Mutations in an antibody Fv modelled against a bacterial FHA protein

The target was a bacterial FHA protein, possibly just one domain of it, with this sequence: MVLSKVVTTIGKPGVAVASITKRHQGHVLAHVEGPDRPLLNGTPMGESPVPLKHGDRITLAGTEMQFEQG

The starting design was an antibody Fv with these heavy-chain and light-chain variable domains: VH: QVQLVQSGAEVKKPGASVKVSCKASGYTFDEMVLHWVRQAPGQGLEYMGWIIVITGKTNYAQKFQGRVTMTRDTSISTVYMEVRRLRSDDTAVYYCATFKGERHVWGQGTLVTVSS VL: DIVMTQSPSSLSASVGDRVTITCRASQNVGNYLHWYQHEPGKAPKLLIYAAKRLKGGVTSRFSGSGSGTDFTLTISTLQPEDFATYYCLQTYDDTKTFGGGTKVDIK

Computed backbone of the complex, before any changes:
């Protein structure tokens, strides 16, 4: 997935959603919707947004994606 | 931590429109999907639709398609839900809510009465 | 829309009774099924989310079971504060749907 926008949503809208927001110091993952928190490298993320690093793997509602800084 | 505060009760005539606001506080507004639900007197809970705040994308239940519009104003952390061409059977308490994780937060409800 | 058939629509029970309420979905909703308690004049209160997960702060007298299409809410020992209306909600589909509700009245 290539992130060109300031904010990108991932998942199924209104069902299971996370956002990735571009900030000055990198990208931040947030849980937006759904009963399950996104997994970051296999571990459920906390309630607060978390910074992403190149190569991080994000799982939302059973779909795995990889974050890459271009 | 998230709190949803809705606008006050409204009395409208058939054929008019109503616009209910839902102001979020206590957390990042951009990270929200807001759902709207209503309950008519003596009836169960009826789902109306959702808005993804960050994109403005909406989805409306079929019953409300063409009559309901949801919008947001991120500068004041507020979502609006408008029902047009009101009928007497639109009399209900209208709620905004979130369904994130175990954090299902509901506004206090807004009574809309539609009468001649 | 996914139809949620909730039963019974009402029941009478005494304090101390075990109460079970069921919801059947018209299609598989996985575990995207939630249970609410609702009192007139108040906002609905979440009890169980994702079919079986007890919301923090909710008494363990409430439990949820099932997956897919058949779901049950159980109140193990009914208390005076549990006389309310209960709803299931599916969030699997773009359009969410509630069950018709189950009113639990004092016998």
């Amino acid at each position: 997935m290539v992130l060109s926008k300031v904010v990108t949503t991932i998942g199924k809208p209104g069902v299971a959603v996370a956002s990735i927001t571009k900030r000055h110091q990198g990208h931040v993952l947030a849980h937006v919707e759904g009963p399950d928190r996104p997994l970051l490298n296999g571990t459920p993320m906390g309630e607060s947004p978390v910074p992403l690093k190149h190569g991080d793997r994000i799982t939302l509602a059973g779909t795995e994606m990889q974050f890459e800084q271009g | 931590q998230v709190q949803l505060v809705q606008s006050g009760a409204e009395v409208k005539k058939p054929g008019a429109s109503v616009k209910v606001s839902c102001k979020a506080s206590g957390y990042t507004f951009d990270e929200m999907v807001l759902h709207w639900v209503r309950q008519a007197p003596g009836q169960g809970l009826e789902y109306m639709g959702w808005i993804i705040v960050i994109t403005g994308k909406t989805n409306y239940a079929q019953k409300f398609q063409g009559r309901v519009t949801m919008t947001r104003d991120t500068s004041i952390s507020t979502v609006y839900m408008e029902v047009r061409r009101l009928r007497s059977d639109d009399t209900a308490v209208y709620y905004c809510a979130t369904f994130k994780g175990e954090r299902h937060v509901w506004g206090q409800g807004t009574l809309v009465t539609v009468s001649s | 829309d996914i139809v949620m058939t909730q039963s019974p629509s009402s029941l009478s029970a005494s304090v101390g009774d075990r109460v079970t309420i069921t919801c059947r979905a018209s299609q598989n909703v996985g575990n995207y099924l939630h249970w609410y308690q609702h009192e007139p004049g108040k906002a609905p209160k979440l009890l169980i989310y994702a079919a079986k997960r007890l919301k923090g702060g909710v008494t363990s007298r409430f439990s949820g079971s099932g997956s897919g299409t058949d779901f049950t809410l159980t109140i193990s020992t009914l208390q005076p504060e549990d006389f309310a209306t209960y709803y299931c909600l599916q969030t699997y589909d773009d359009t969410k749907t509630f069950g018709g509700g189950t009113k639990v009245d004092i016998k």

Residues are numbered sequentially along each chain, without an antibody numbering scheme. All structures and binding outcomes here were estimated by computation, and none has been measured.

The starting design sat across both strands and loops of the target. Heavy-chain CDR-H2 lay against target V7, P13 and G14, while CDR-H1 and CDR-H3 covered the target stretch from A30 to G34, with heavy-chain H35 hydrogen-bonded to target E33. Light-chain Y32 rested against target V15 and P35, and light-chain K96 bonded to the backbone of target G14. Salt bridges joined heavy-chain R103 to target E47 and light-chain R53 to target D36. Each mutant was made from the best design so far, called the template, and compared with it.

The mutant carrying heavy-chain M32V and light-chain R53Y was predicted to bind the target far less avidly than the template. Heavy-chain M32, in CDR-H1, had only grazed target V32, whereas light-chain R53, in CDR-L2, had paired with target D36. The mutant could not be placed on the target with confidence, so its contacts were unknown. Tyrosine has no positive charge to offer an aspartate, which made the salt bridge the likelier source of the loss, though the two mutations were not separated.

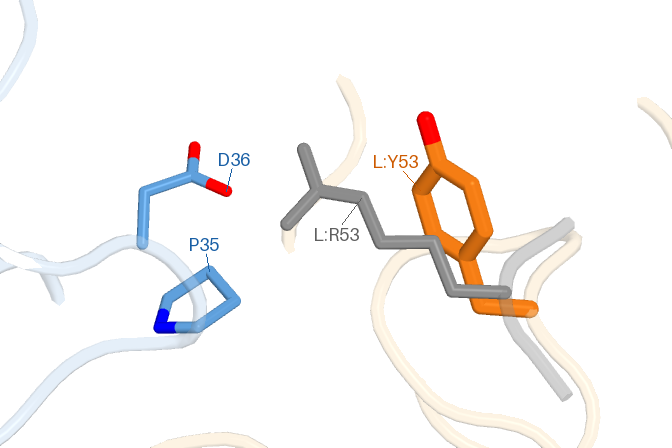
Light-chain R53Y beside target P35 and D36, with the old side chain in gray, the new one in orange and target residues in blue. Dashes in these pictures mark polar contacts in a single prediction; the discussion ignores those that don't recur across predictions.

With heavy-chain I52P and T55V, both in CDR-H2, predicted binding deteriorated relative to the template. I52 had rested against target P13, and T55 had lain at the edge of target T9. No reliable bound structure emerged. Valine is about the size of threonine, whereas proline removes a backbone NH and restricts the chain, so a distorted CDR-H2 was a plausible but unproven explanation.

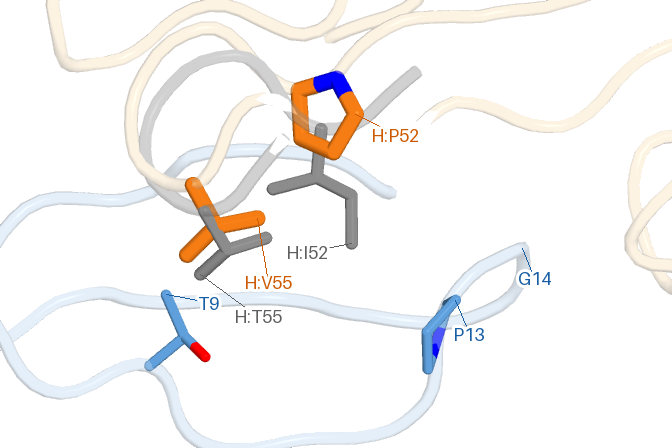
Heavy-chain I52P and T55V with target T9, P13 and G14.

Computed affinity was maintained following heavy-chain R103K in CDR-H3. Lysine formed a salt bridge with target E47 just as arginine had, suggesting that either long, positive side chain could serve here. With no gain to carry forward, the template kept R103.

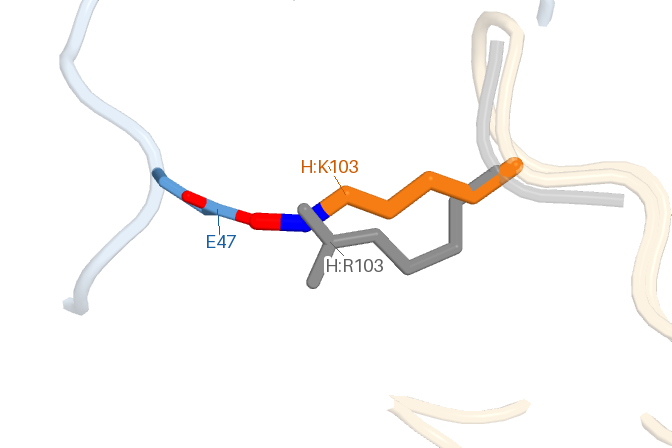
Heavy-chain R103K with target E47.

The heavy-chain I54W and light-chain R53D mutant was expected to bind much less avidly than the template. Heavy-chain I54 had made a hydrophobic contact with V7 on a target strand, and light-chain R53 had neutralized target D36. The mutant's position on the target was uncertain. Tryptophan may have been too bulky for the strand surface, and aspartate would have set one negative charge against another, so either mutation could have contributed.

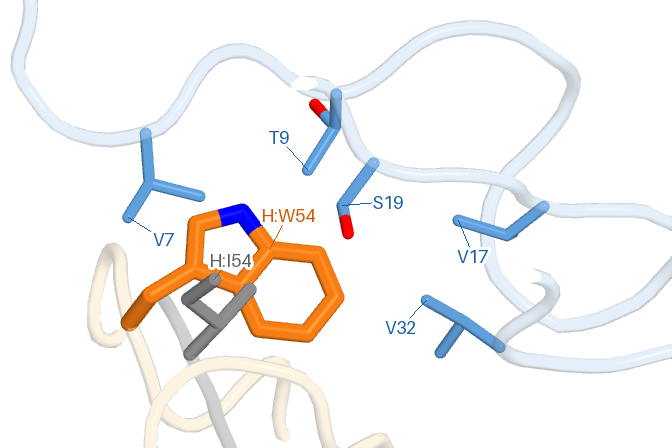
Heavy-chain I54W with target V7, T9, V17, S19 and V32.

For heavy-chain V53I, modelled binding persisted essentially unchanged. Although this position lay in CDR-H2 between two contacting isoleucines, neither valine nor isoleucine made a lasting contact with the target. The extra carbon apparently had nothing to engage, and the mutation was not kept.

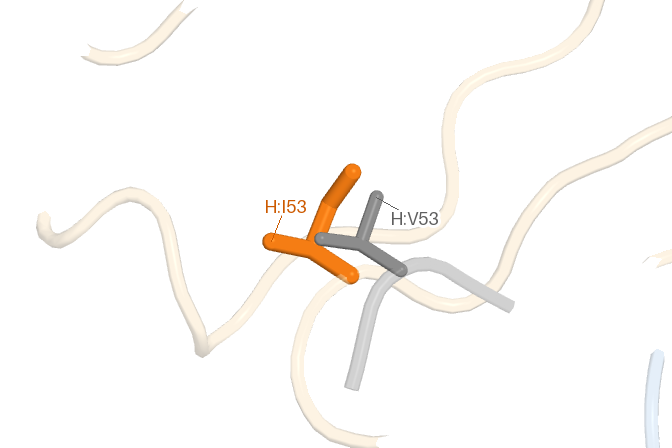
Heavy-chain V53I, with no target residue near enough to be drawn.

Predicted affinity decreased sharply following light-chain R53E alone. The arginine had formed the salt bridge with target D36, and with glutamate in its place no dependable complex was obtained. This mutant isolated the position, showing that one charge reversal there was enough for a large computed loss. The simplest inference was that the acidic target loop needed a positive partner, which also fitted the tyrosine and aspartate mutants.

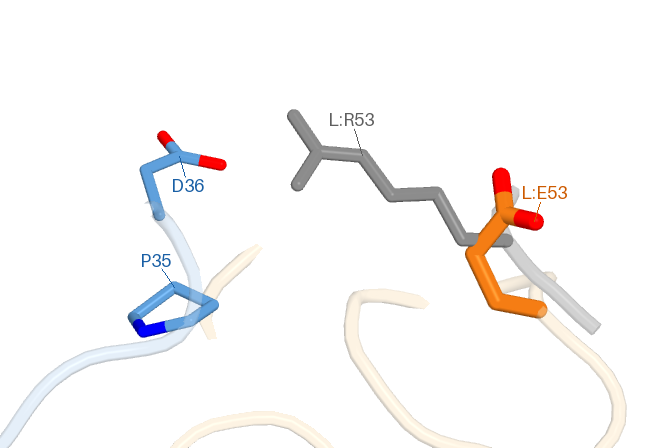
Light-chain R53E with target P35 and D36.

The mutant combining heavy-chain I54T with light-chain R53N was predicted to bind far more weakly than the template. Threonine offered less hydrophobic surface than the isoleucine that had met target V7, and asparagine, being short and uncharged, was probably unable to replace arginine at target D36. Again the binding mode was unresolved. Both mutations at heavy-chain 54 had come with the loss of light-chain R53, so they said little about what that heavy-chain position could tolerate.

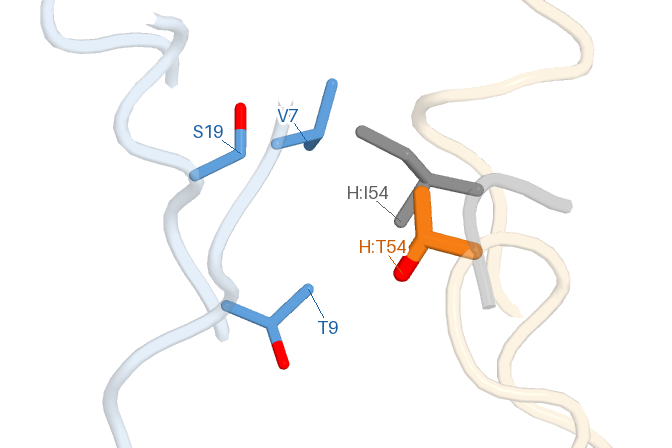
Heavy-chain I54T with target V7, T9 and S19.

With light-chain H34F, at the end of CDR-L1, computed binding deteriorated. The histidine had only brushed target P35, yet the phenylalanine mutant gave no trustworthy complex. So faint a contact did not explain the result. This position generally lies near the junction of the two variable domains, where a larger ring without polar groups might have disturbed neighboring loops.

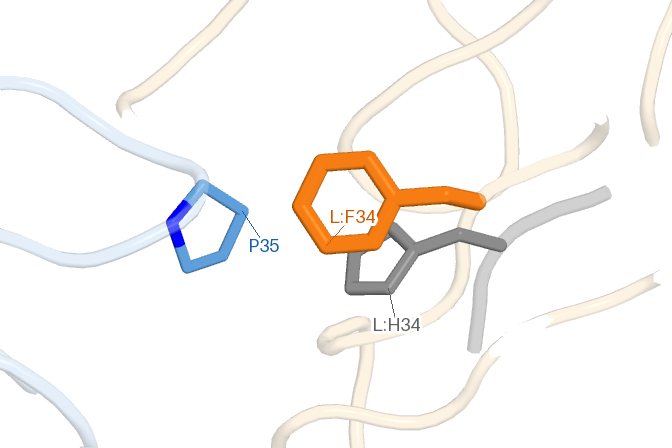
Light-chain H34F with target P35.

Predicted affinity increased greatly following heavy-chain E31Y and light-chain Y92E. In CDR-H1, E31 had rested against target A30, whereas Y31 also reached target V32 and P49 and hydrogen-bonded to target R23. Tyrosine seemed well suited to this patch, with a ring for the nonpolar residues and a hydroxyl for the arginine. In CDR-L3, Y92 had only skimmed target K12 and V15, whereas E92 engaged K12 through both a salt bridge and a backbone hydrogen bond.

The surrounding interface shifted too. Heavy-chain K100 gained contact with target E33, and light-chain Y49 and A50 closed against target P35, while target G14 lost its contact with heavy-chain W50 and its hydrogen bond to light-chain K96. Both mutations made new interactions, so neither could take sole credit. This mutant became the template.

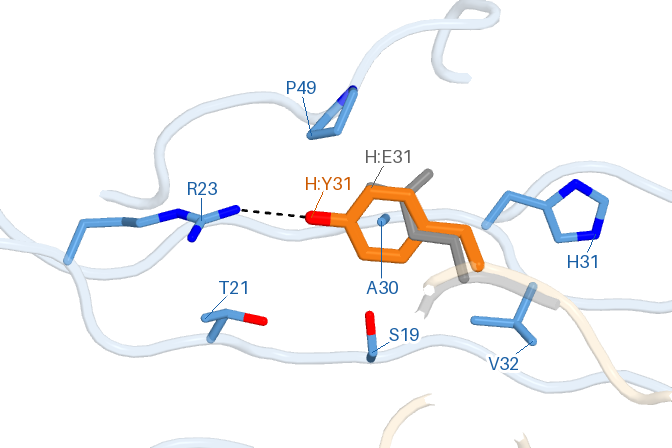
Heavy-chain E31Y with target S19, T21, R23, A30, H31, V32 and P49.

The light-chain Y32R and D93Y mutant was predicted to bind far less avidly than the new template. Y32, in CDR-L1, had lain against target V15 and P35, while D93, in CDR-L3, had been marginal to target K12 and P13. The mutant did not settle into a credible complex. A charged, flexible arginine was probably a poor substitute for an aromatic ring on those nonpolar residues, although added bulk at light-chain 93 may also have mattered.

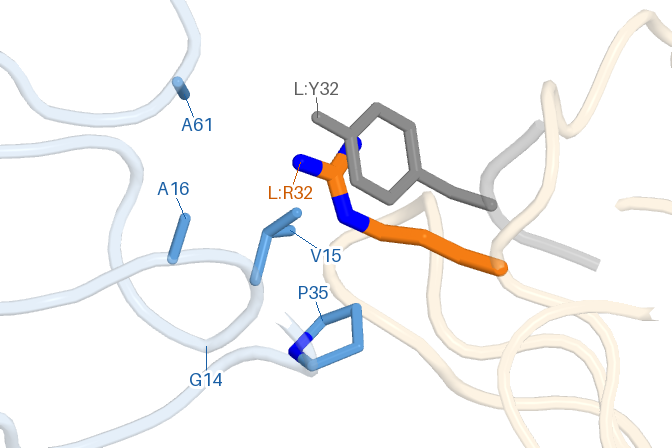
Light-chain Y32R with target G14, V15, A16, P35 and A61.

For light-chain T91I and D94L, both in CDR-L3, modelled binding deteriorated. In the template, T91 sat against target G14 and hydrogen-bonded to its backbone. Isoleucine, having no hydroxyl, lost that bond and only skirted target G14, V15 and P35. L94 gained contact with target P13, where D94 had just reached target K12. The new hydrophobic contact apparently did not make up for the polar character given up beside this target loop.

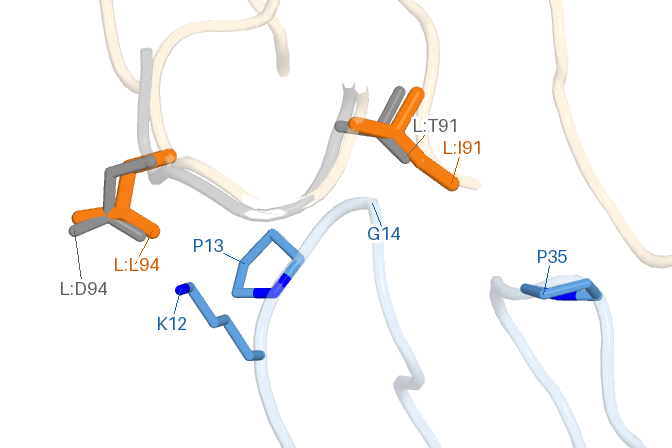
Light-chain T91I and D94L with target K12, P13, G14 and P35.

Expected affinity fell steeply following light-chain T91D and K96N. In the template, these CDR-L3 residues hydrogen-bonded to the target backbone, T91 at G14 and K96 at P13. No bound arrangement could be assigned with confidence. Aspartate cannot normally donate a hydrogen bond to a backbone carbonyl, and asparagine has less reach than lysine, so the pair may have removed both holds on the loop.

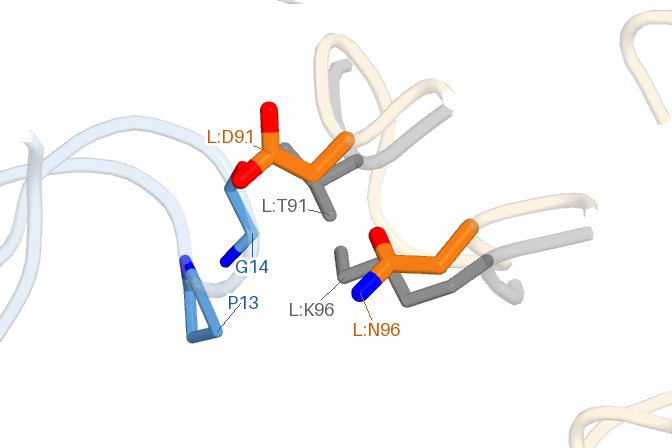
Light-chain T91D and K96N with target P13 and G14.

The light-chain D93G mutant was predicted to bind more avidly than the template. Aspartate had grazed target K12 and P13, and glycine only grazed K12, so the gain did not appear to come from direct contact. Instead, neighboring light-chain D94 formed a salt bridge with target K12, while the one between heavy-chain R103 and target E47 disappeared. Glycine may have given CDR-L3 the freedom to turn D94 toward the lysine. The mutation was carried forward into the template.

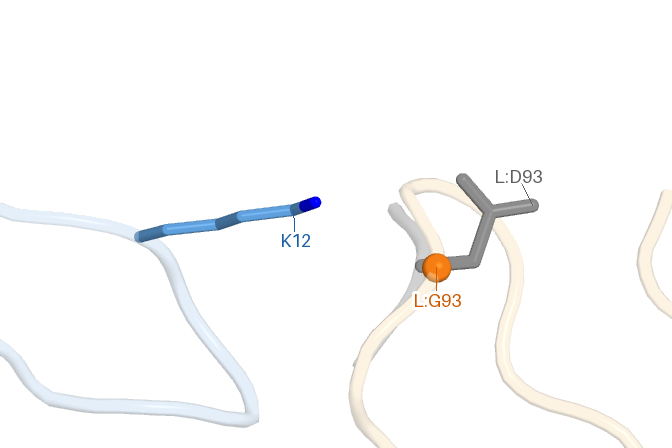
Light-chain D93G with target K12.

With heavy-chain G101S and light-chain T91S, predicted binding deteriorated. Heavy-chain S101, in CDR-H3, kept the backbone-to-backbone hydrogen bond with target G34, and light-chain S91 kept both the hydrogen bond and the close contact with target G14. The contacts therefore did not account for the decline. Losing glycine's backbone freedom or threonine's methyl group were both possible causes.

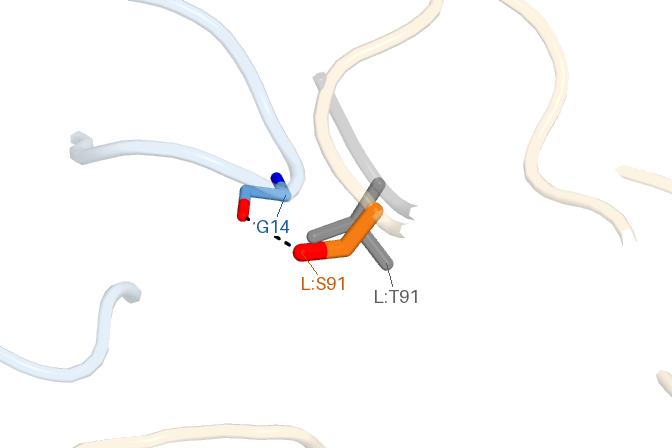
Light-chain T91S with target G14.

Computed affinity decreased following heavy-chain T55Q and light-chain G93Q. Heavy-chain T55 had been at the margin of target V7 and T9, and glutamine lay against T9 and hydrogen-bonded to it. Light-chain Q93 only brushed target K12 and P13, but the salt bridge from light-chain D94 to target K12 was lost, and the one from heavy-chain R103 to target E47 returned. This reversed the exchange seen with D93G, suggesting that the glycine mattered, although a cost from Q55 could not be excluded.

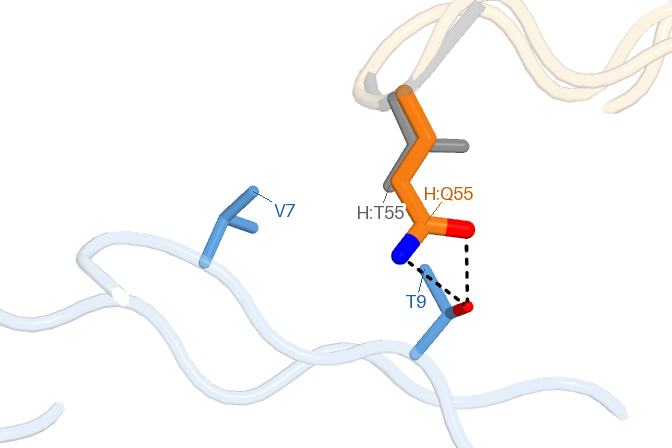
Heavy-chain T55Q with target V7 and T9.

The mutant with heavy-chain M32Y and T55I was predicted to bind more avidly than the template. Y32 made only the faint contact with target V32 that methionine had made. I55, however, fitted against target V7 and T9, which threonine had scarcely reached, extending the hydrophobic contact begun by heavy-chain I54. That made T55I the more visible explanation, but it was not tested alone, and the similar T55V had fared worse when paired with I52P. Both M32Y and T55I entered the template.

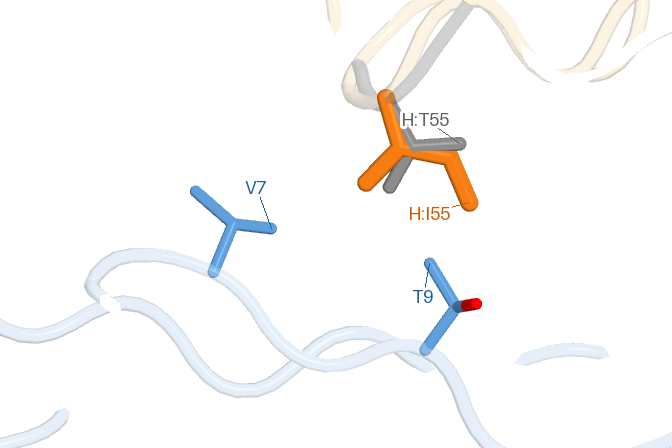
Heavy-chain T55I with target V7 and T9.

For heavy-chain I52P and light-chain K96Y, modelled binding deteriorated severely. Both original residues had engaged target P13, I52 through nonpolar contact and K96 through a hydrogen bond to its backbone. The mutant could not be reliably positioned. Proline may have bent CDR-H2, and a rigid tyrosine was unlikely to reproduce the bond made by a flexible lysine. Each position had now been changed in two mutants predicted to bind less well, though never alone.

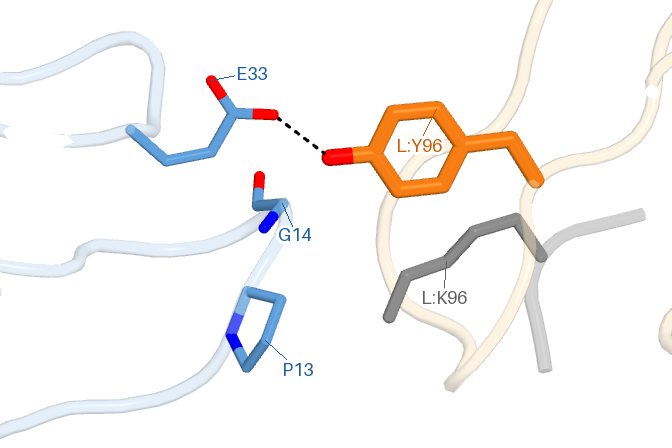
Light-chain K96Y with target P13, G14 and E33.

The best design overall was the template carrying heavy-chain E31Y, M32Y and T55I with light-chain Y92E and D93G. It had a confidently modelled interface and was predicted to bind far better than the starting design.

Its sequences were: VH: QVQLVQSGAEVKKPGASVKVSCKASGYTFDYYVLHWVRQAPGQGLEYMGWIIVIIGKTNYAQKFQGRVTMTRDTSISTVYMEVRRLRSDDTAVYYCATFKGERHVWGQGTLVTVSS VL: DIVMTQSPSSLSASVGDRVTITCRASQNVGNYLHWYQHEPGKAPKLLIYAAKRLKGGVTSRFSGSGSGTDFTLTISTLQPEDFATYYCLQTEGDTKTFGGGTKVDIK

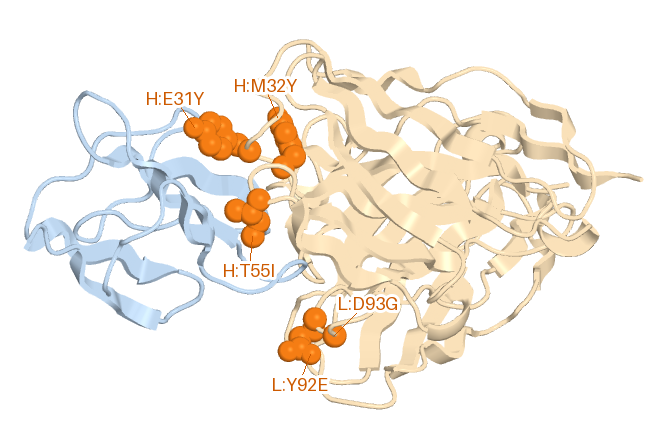
The whole final complex, with the target in pale blue, the binder in pale orange and the side chains that differ from the start as orange spheres.

Taken together, the predictions favored a binder that matched the charges on the target loops, with arginine at light-chain 53 for target D36 and acidic residues at light-chain 92 and 94 for target K12, helped by glycine at light-chain 93. They favored hydrogen-bond donors for the target backbone: light-chain T91 at G14, light-chain K96 at P13, heavy-chain K100 at H31 and the heavy-chain G101 backbone at G34. Heavy-chain H35 supplied a polar partner for target E33, while the salt bridge to target E47 appeared dispensable.

On the less polar surfaces, the predictions favored tyrosine at heavy-chain 31 for the patch formed by target R23, A30 and P49, and isoleucines at heavy-chain 54 and 55 over target V7 and T9. The best design also kept heavy-chain W50 and I52 against target P13, and light-chain Y32 against target V15 and P35. The clearest things to avoid were an acidic residue at light-chain 53 and phenylalanine at light-chain 34. On the weaker evidence of paired mutations, the predictions also disfavored neutral residues at light-chain 53, proline at heavy-chain 52, serine at heavy-chain 101 and replacement of light-chain Y32, T91 or K96.